# Fitting an antibody to a helical face of a DUF305 protein

The binder covers a helical surface on a DUF305 domain-containing protein from Pseudomonadota. Lysines and arginines lie among acidic side chains there, alongside a few leucine and isoleucine residues.

Target sequence: MSLKLITAAVMLAATFTSPLVAQEMDHSKMGHGSMQTMAQPKGDNGPSSQAFAEANATMHEGMDITFTGNADIDFVRGMIAHHRGAIDMAKIELEYGKDENLRKLAEGIISAQEAEIKTMKDWLARNGG

The binder is an antibody Fv, with a heavy chain (HC) and a light chain (LC).

Starting design: VH: EVQLVQSGAEVKKPGASVKVSCKASGYTSPNSYVYWVRQAPGQGLEWIGEIYTADGLTNFNEKFKSRATLTVDTSTSTAYLELSSLRSEDTAVYYCARWWPEFYWGQGTLVTVSS VL: DIQMTQSPSSLSASVGDRVTITCKASQNIYSFLAWFQQKPGKAPKGLIYSASILQSGVPSRFSGSGSGTDFTLTISSLQPEDFATYYCQQYDDNPYTFGQGTKVEIK

Computed backbone of the complex, before any changes:
Amino acid sequence: MSLKLITAAVMLAATFTSPLVAQEMDHSKMGHGSMQTMAQPKGDNGPSSQAFAEANATMHEGMDITFTGNADIDFVRGMIAHHRGAIDMAKIELEYGKDENLRKLAEGIISAQEAEIKTMKDWLARNGG
Amino acid sequence: EVQLVQSGAEVKKPGASVKVSCKASGYTSPNSYVYWVRQAPGQGLEWIGEIYTADGLTNFNEKFKSRATLTVDTSTSTAYLELSSLRSEDTAVYYCARWWPEFYWGQGTLVTVSS
Amino acid sequence: DIQMTQSPSSLSASVGDRVTITCKASQNIYSFLAWFQQKPGKAPKGLIYSASILQSGVPSRFSGSGSGTDFTLTISSLQPEDFATYYCQQYDDNPYTFGQGTKVEIK
């Protein structure tokens, strides 16, 4: 009984004195926003891959909204950020992409989603968002 | 090709109202924004407001909100700007423009306000 | 109101020159920026929307770039018909505001 308790206390004290693990856990919980400025592409790391990785990081940061509990307001706020990310991705296709059908699709995405962002922003202005 | 044709030049006295028309022809979407912009002589461009043609909802530059009325007649593809309580500083060329997604401009309507 | 600042206010250039005009927004407008050309006595003409997308019928020597607050219009090889005043406009937030214009003169 007493030897097992002494051994458990020593093992618990050793784990509690590891400052790297505790600091990393605290920083990861509180540091979500800062990691998006440091986004790195997975796989290829050329110019288009870096652009897509940054667009993804920016979109996810913008979609990380504080929910009000009003589904209409929360939908509109999240969807504006989502649409801005889709526009960013379509512009990357226009800069680096070569397929003419995908390039035409990308232009269509930009124009449609700019119009939807305008509609959603107008709705927020009228409804207290 | 989208074409916007505006009504002719107007001369008004201070305190009067003016109504400028903007008729669209050619390849026009029924769901577009019509912008109104003015340019005083030798000056830059100033946005007055907009109307969405599908539902008639308007947004105004606060500077004009109390004096400007925007309407649309979808049966004739014509948008209207009415500006009331005219002053000499309202002398300008008034342009309509349509956006979706490309910007097309009317030829402009000179409104002169003088006593 | 979002202030749009163009630079330079005027410039002189020769036919064939590369011309750049800058436009700076007082706050983030994402890519909600258009460029217009206006010749004396004429209505503005749309060149570029969404910061970088060339309008139909606009010559490919015109291009736009930028996002956020800093935007550029480039004419890769200036032509005699490009003598005009150029305006940027933000359409992100009410009131939609224009830059003061850049007058391009041919030497």

Every structure and binding outcome here comes from computation rather than experiment. Numbering runs sequentially along each chain, without an antibody scheme. Binder residues carry HC or LC, and unprefixed residues belong to the target.

Initially, the LC loops reach R84, K91, E114 and K121, while the HC loops follow the stretch from S111 to R126. Each candidate makes one substitution in the incumbent, the best design so far, and is compared with it.

## 1. LC F32Y

In the LC F32Y variant, the binder's predicted hold on the target is far weaker. The phenylalanine in CDR-L1 rests against E114 and I117, and so does the tyrosine, so the contacts do not explain the loss. Perhaps the site has too little room for an added hydroxyl. The starting design remains the incumbent.

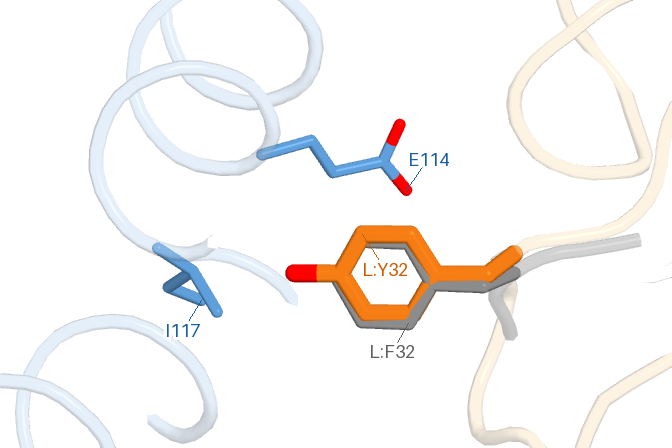
LC F32Y, with the old side chain in gray, the new one in orange, and target residues E114 and I117 in blue. Dashes in these pictures mark polar contacts in a single prediction; the description keeps to bonds found in a majority of the models.

## 2. LC Y30D

After LC Y30D, the computed affinity is lower. This CDR-L1 tyrosine lies against R84 and hydrogen-bonds to it. Aspartate stays in contact and forms a salt bridge, while a hydrogen bond to K91 passes from LC S52 to LC S31. A charge pair may be worth less here than a broad ring against the arginine. The tyrosine stays.

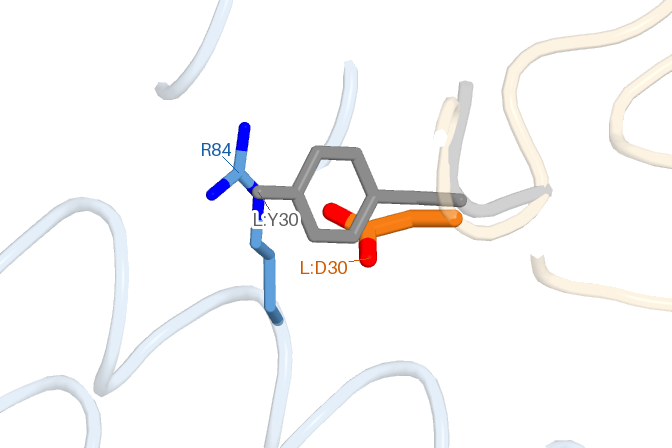
LC Y30D beside target R84.

## 3. LC F32A

LC F32A, in CDR-L1, is predicted to strengthen binding. Alanine gives up the ring's packing against E114 and I117 and only grazes E114. The binder shifts on the target, and HC Y33 gains a hydrogen bond to D122. Together with the tyrosine result, this suggests that bulk here obstructs a better overall fit. LC F32A is carried forward.

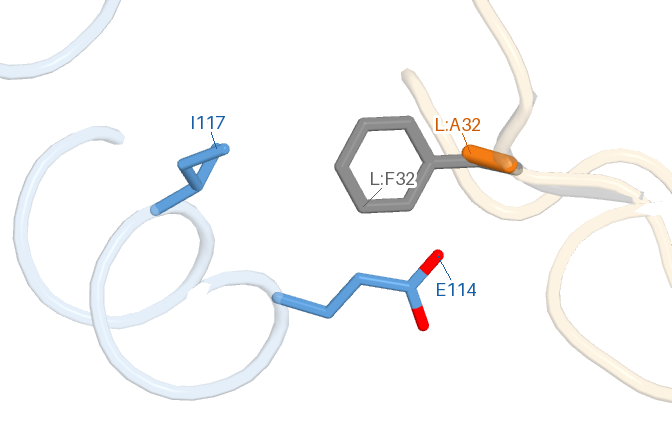
LC F32A with target E114 and I117.

## 4. HC E102M

HC E102M pushes modelled binding upward. Neither side chain at this CDR-H3 position keeps a lasting contact with the target, but the pose moves again. HC W100 replaces HC P101 against S111, and LC S31 takes over from LC S52 in hydrogen-bonding to K91. The benefit appears indirect: removing a charge may change how the loop settles. HC E102M joins the incumbent.

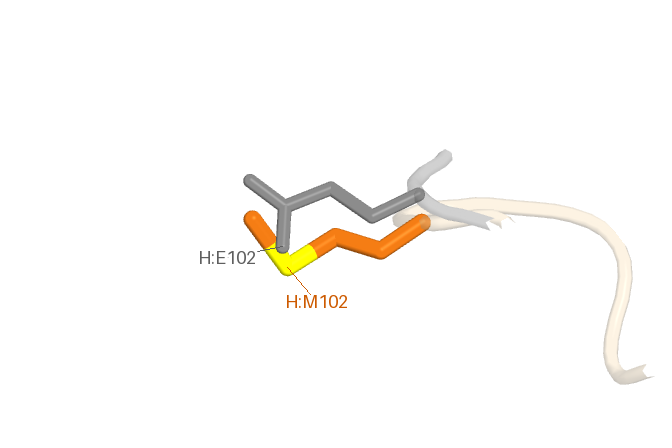
HC E102M, with no target residue close enough to draw.

## 5. HC E50D

There is reason to expect that HC E50D makes binding stronger. Both acids at this CDR-H2 position form a salt bridge with K118 and sit near the like charge of D122. With aspartate, HC Y33 gains a hydrogen bond to T119, HC Y35 meets K118, and HC N59 settles against D122, although HC W99 leaves K118. A side chain shorter by one methylene plausibly lets its neighbours draw closer while preserving the charge pair. The substitution is kept.

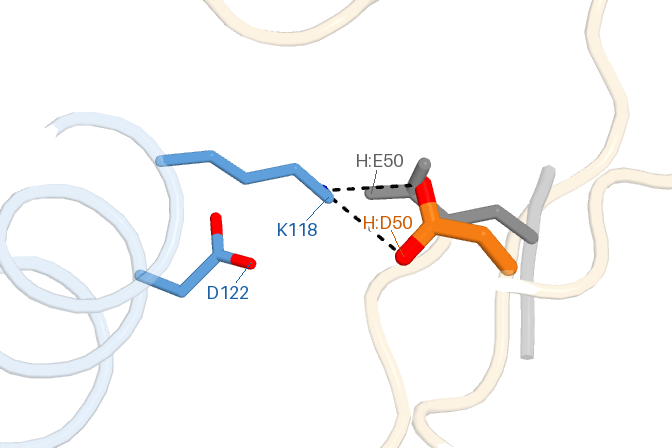
HC E50D near target K118 and D122.

## 6. LC D92F

With LC D92F, predicted binding is far down against the incumbent. The CDR-L3 aspartate forms salt bridges with R84 and K121, plus a backbone hydrogen bond to K121. The variant cannot be placed reliably on the target, so its contacts are unknown. Losing the negative charge between these basic residues is a likely cause, and the ring's bulk may add to it. The aspartate is retained.

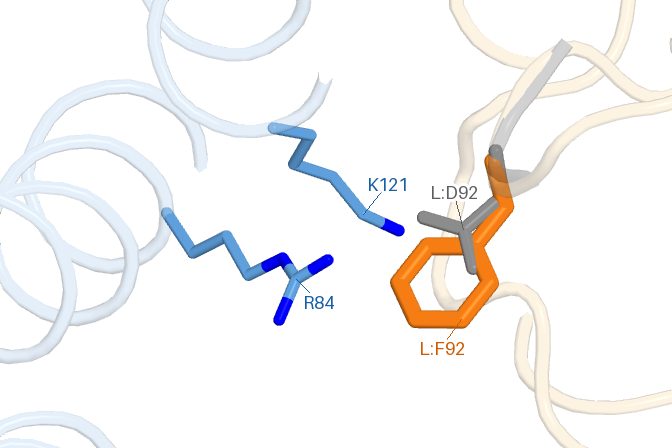
LC D92F laid onto the earlier design's pose, with target R84 and K121.

## 7. LC I53T

In the LC I53T variant, the modelled hold on the target is weaker. Isoleucine in CDR-L2 makes a hydrophobic contact with I110, whereas the smaller, more polar threonine only brushes I110 and K91. LC S50 gains packing against E114, but the hydrogen bonds from HC W100 to E114 and from LC Y30 to R84 disappear. The nonpolar contact may help to steady the wider interface. The incumbent stands.

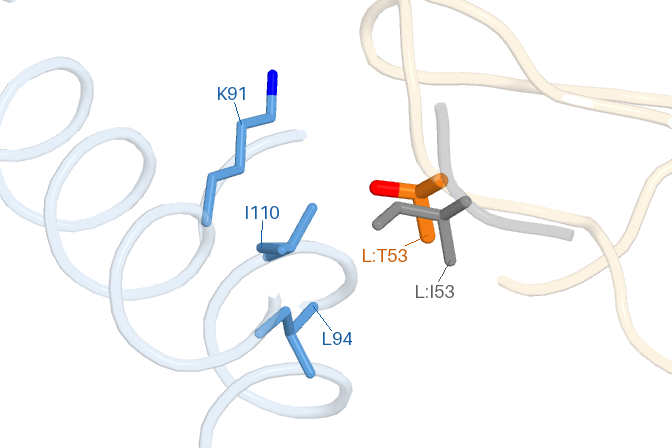
LC I53T among target K91, L94 and I110.

## 8. LC D93W

After LC D93W, the expected affinity is lower. This CDR-L3 aspartate makes only glancing contact with K121, and tryptophan finds no stable partner on the target. The contacts say little about the loss, though an acid may offer longer-range attraction to the nearby lysine or support the loop's shape. The candidate is set aside.

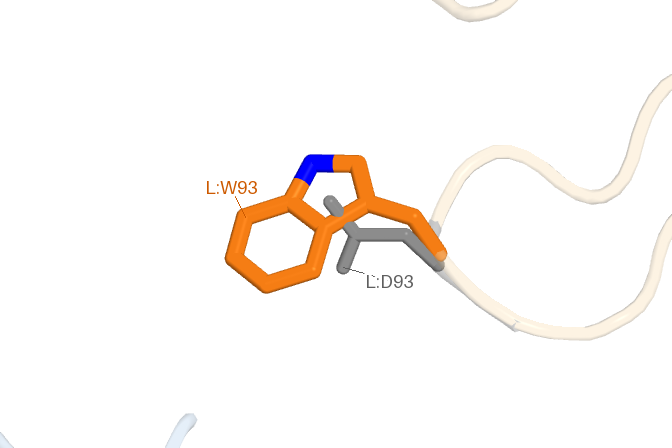
LC D93W, with the old binder laid onto the new pose and no target residue near enough to draw.

## 9. LC S50D

LC S50D, in CDR-L2, is predicted to weaken binding. Serine hydrogen-bonds to both K91 and E114. Aspartate keeps the backbone hydrogen bond to K91, adds a salt bridge to it, and presses against K91, I110 and E114. However, it also brings negative charge close to E114, and LC S31 loses its bond to K91. A neutral hydroxyl probably suits a site between opposite charges better than an acid that repels one of them. Serine remains.

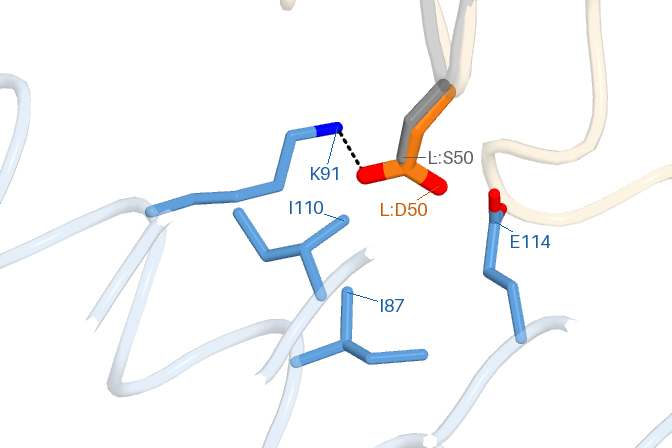
LC S50D with target I87, K91, I110 and E114.

## 10. LC S31T

LC S31T basically leaves computed binding where it is. Serine and threonine at this CDR-L1 position both hydrogen-bond to K91. The hydroxyl is conserved, and the extra methyl group seems to be tolerated without adding anything useful. The incumbent keeps its serine.

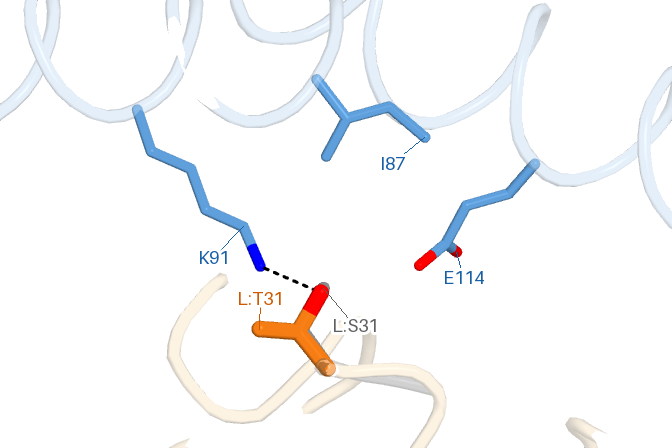
LC S31T near target I87, K91 and E114.

## 11. HC L57I

There is reason to expect that HC L57I makes binding neither much stronger nor much weaker. Leucine in CDR-H2 lies against R126. Isoleucine, which branches closer to the backbone, scarcely reaches it, and HC T58 loses its backbone hydrogen bond to the same arginine. These contacts may therefore contribute only modestly. Leucine stays in place.

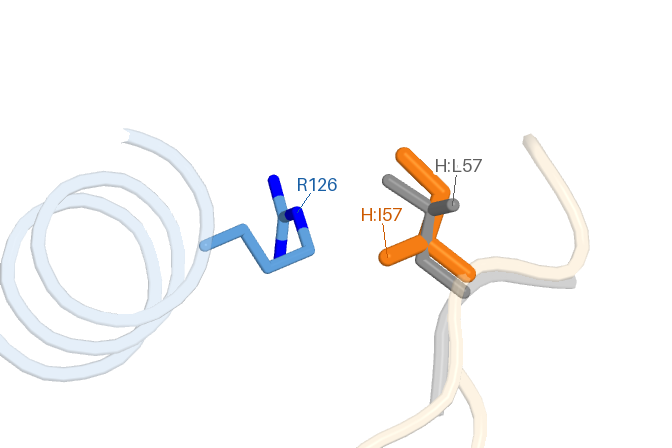
HC L57I beside target R126.

## 12. LC D92Y

With LC D92Y, modelled binding falls far below that of the incumbent. The substitution removes the carboxylate that pairs with R84 and K121, and no trustworthy pose emerges for the variant. Tyrosine thus behaves like phenylalanine, suggesting that a hydroxyl on a large ring cannot stand in for a compact negative charge. The incumbent is unchanged.

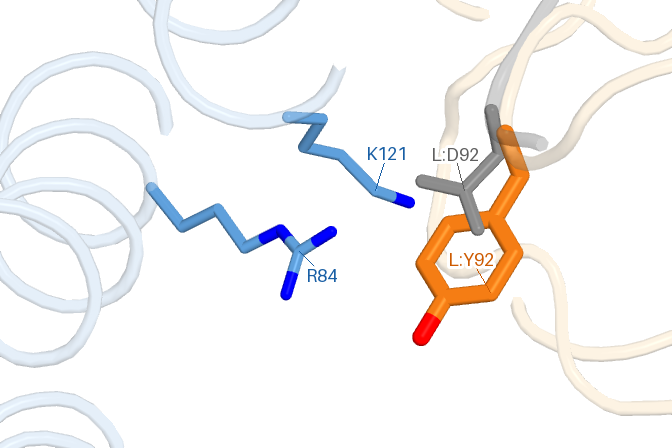
LC D92Y laid onto the earlier design's pose, with target R84 and K121.

## 13. HC L57Y

In the HC L57Y variant, the predicted hold on the target is weaker. Where leucine rests on R126, tyrosine reaches D122 as well, and HC D55 gains a salt bridge with R126. Meanwhile, HC Y33 switches its hydrogen bond from T119 to D122, HC T58 loses its backbone bond to R126, and HC N59 loses its packing against D122. Since isoleucine also loses the HC T58 bond at no clear cost, the wider rearrangement around the ring is the likelier cause. The candidate is dropped.

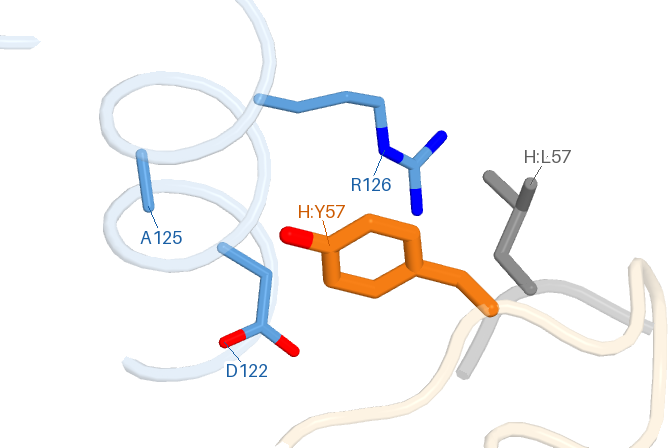
HC L57Y with target D122, A125 and R126.

## 14. HC Y35V

After HC Y35V, the computed affinity is about the same. The CDR-H1 tyrosine leans on K118, while the shorter valine has no persistent contact with the target. That packing seems dispensable, perhaps because HC Y33, HC D50, HC W100 and LC Y96 also engage the lysine. The substitution is not adopted.

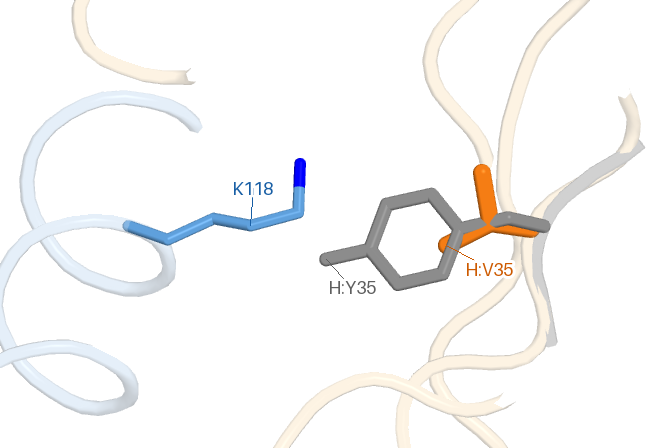
HC Y35V beside target K118.

## What this target wants from a binder

The best design is candidate 5, which combines LC F32A, HC E102M and HC E50D. It is predicted to bind far better than the starting design, and its interface is modelled with confidence.

Final design: VH: EVQLVQSGAEVKKPGASVKVSCKASGYTSPNSYVYWVRQAPGQGLEWIGDIYTADGLTNFNEKFKSRATLTVDTSTSTAYLELSSLRSEDTAVYYCARWWPMFYWGQGTLVTVSS VL: DIQMTQSPSSLSASVGDRVTITCKASQNIYSALAWFQQKPGKAPKGLIYSASILQSGVPSRFSGSGSGTDFTLTISSLQPEDFATYYCQQYDDNPYTFGQGTKVEIK

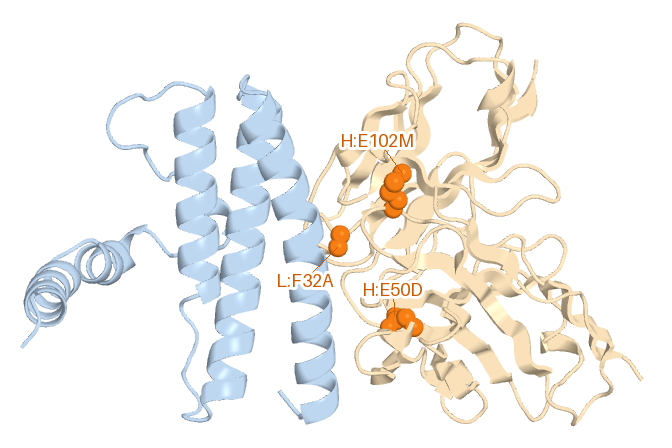
The whole final complex, with the target in pale blue, the binder in pale orange, and side chains that differ from the start as orange spheres.

The predictions favor compact acids at particular basic sites: LC D92 between R84 and K121, and HC D50 against K118. Aromatic side chains supply packing and hydrogen bonds around them. LC Y30 meets R84 and does better than aspartate. HC W100 and LC Y91 engage E114, and HC Y33 and LC Y96 engage K118, although no candidate tests these four positions.

Between K91 and E114, the predictions prefer the neutral hydroxyl of LC S50, and against I110 they prefer the hydrophobic LC I53. They also favor a small residue at LC position 32 and methionine over glutamate at HC position 102, both apparently through the overall fit. Threonine at LC 31, isoleucine at HC 57 and valine at HC 35 are each tolerated.

The largest predicted losses come from aromatic rings at LC 92 and tyrosine at LC 32. Tryptophan at LC 93 and tyrosine at HC 57 are also best avoided. A new salt bridge is no guarantee on this charged surface, since LC Y30D, LC S50D and HC L57Y each create one and each lowers predicted binding.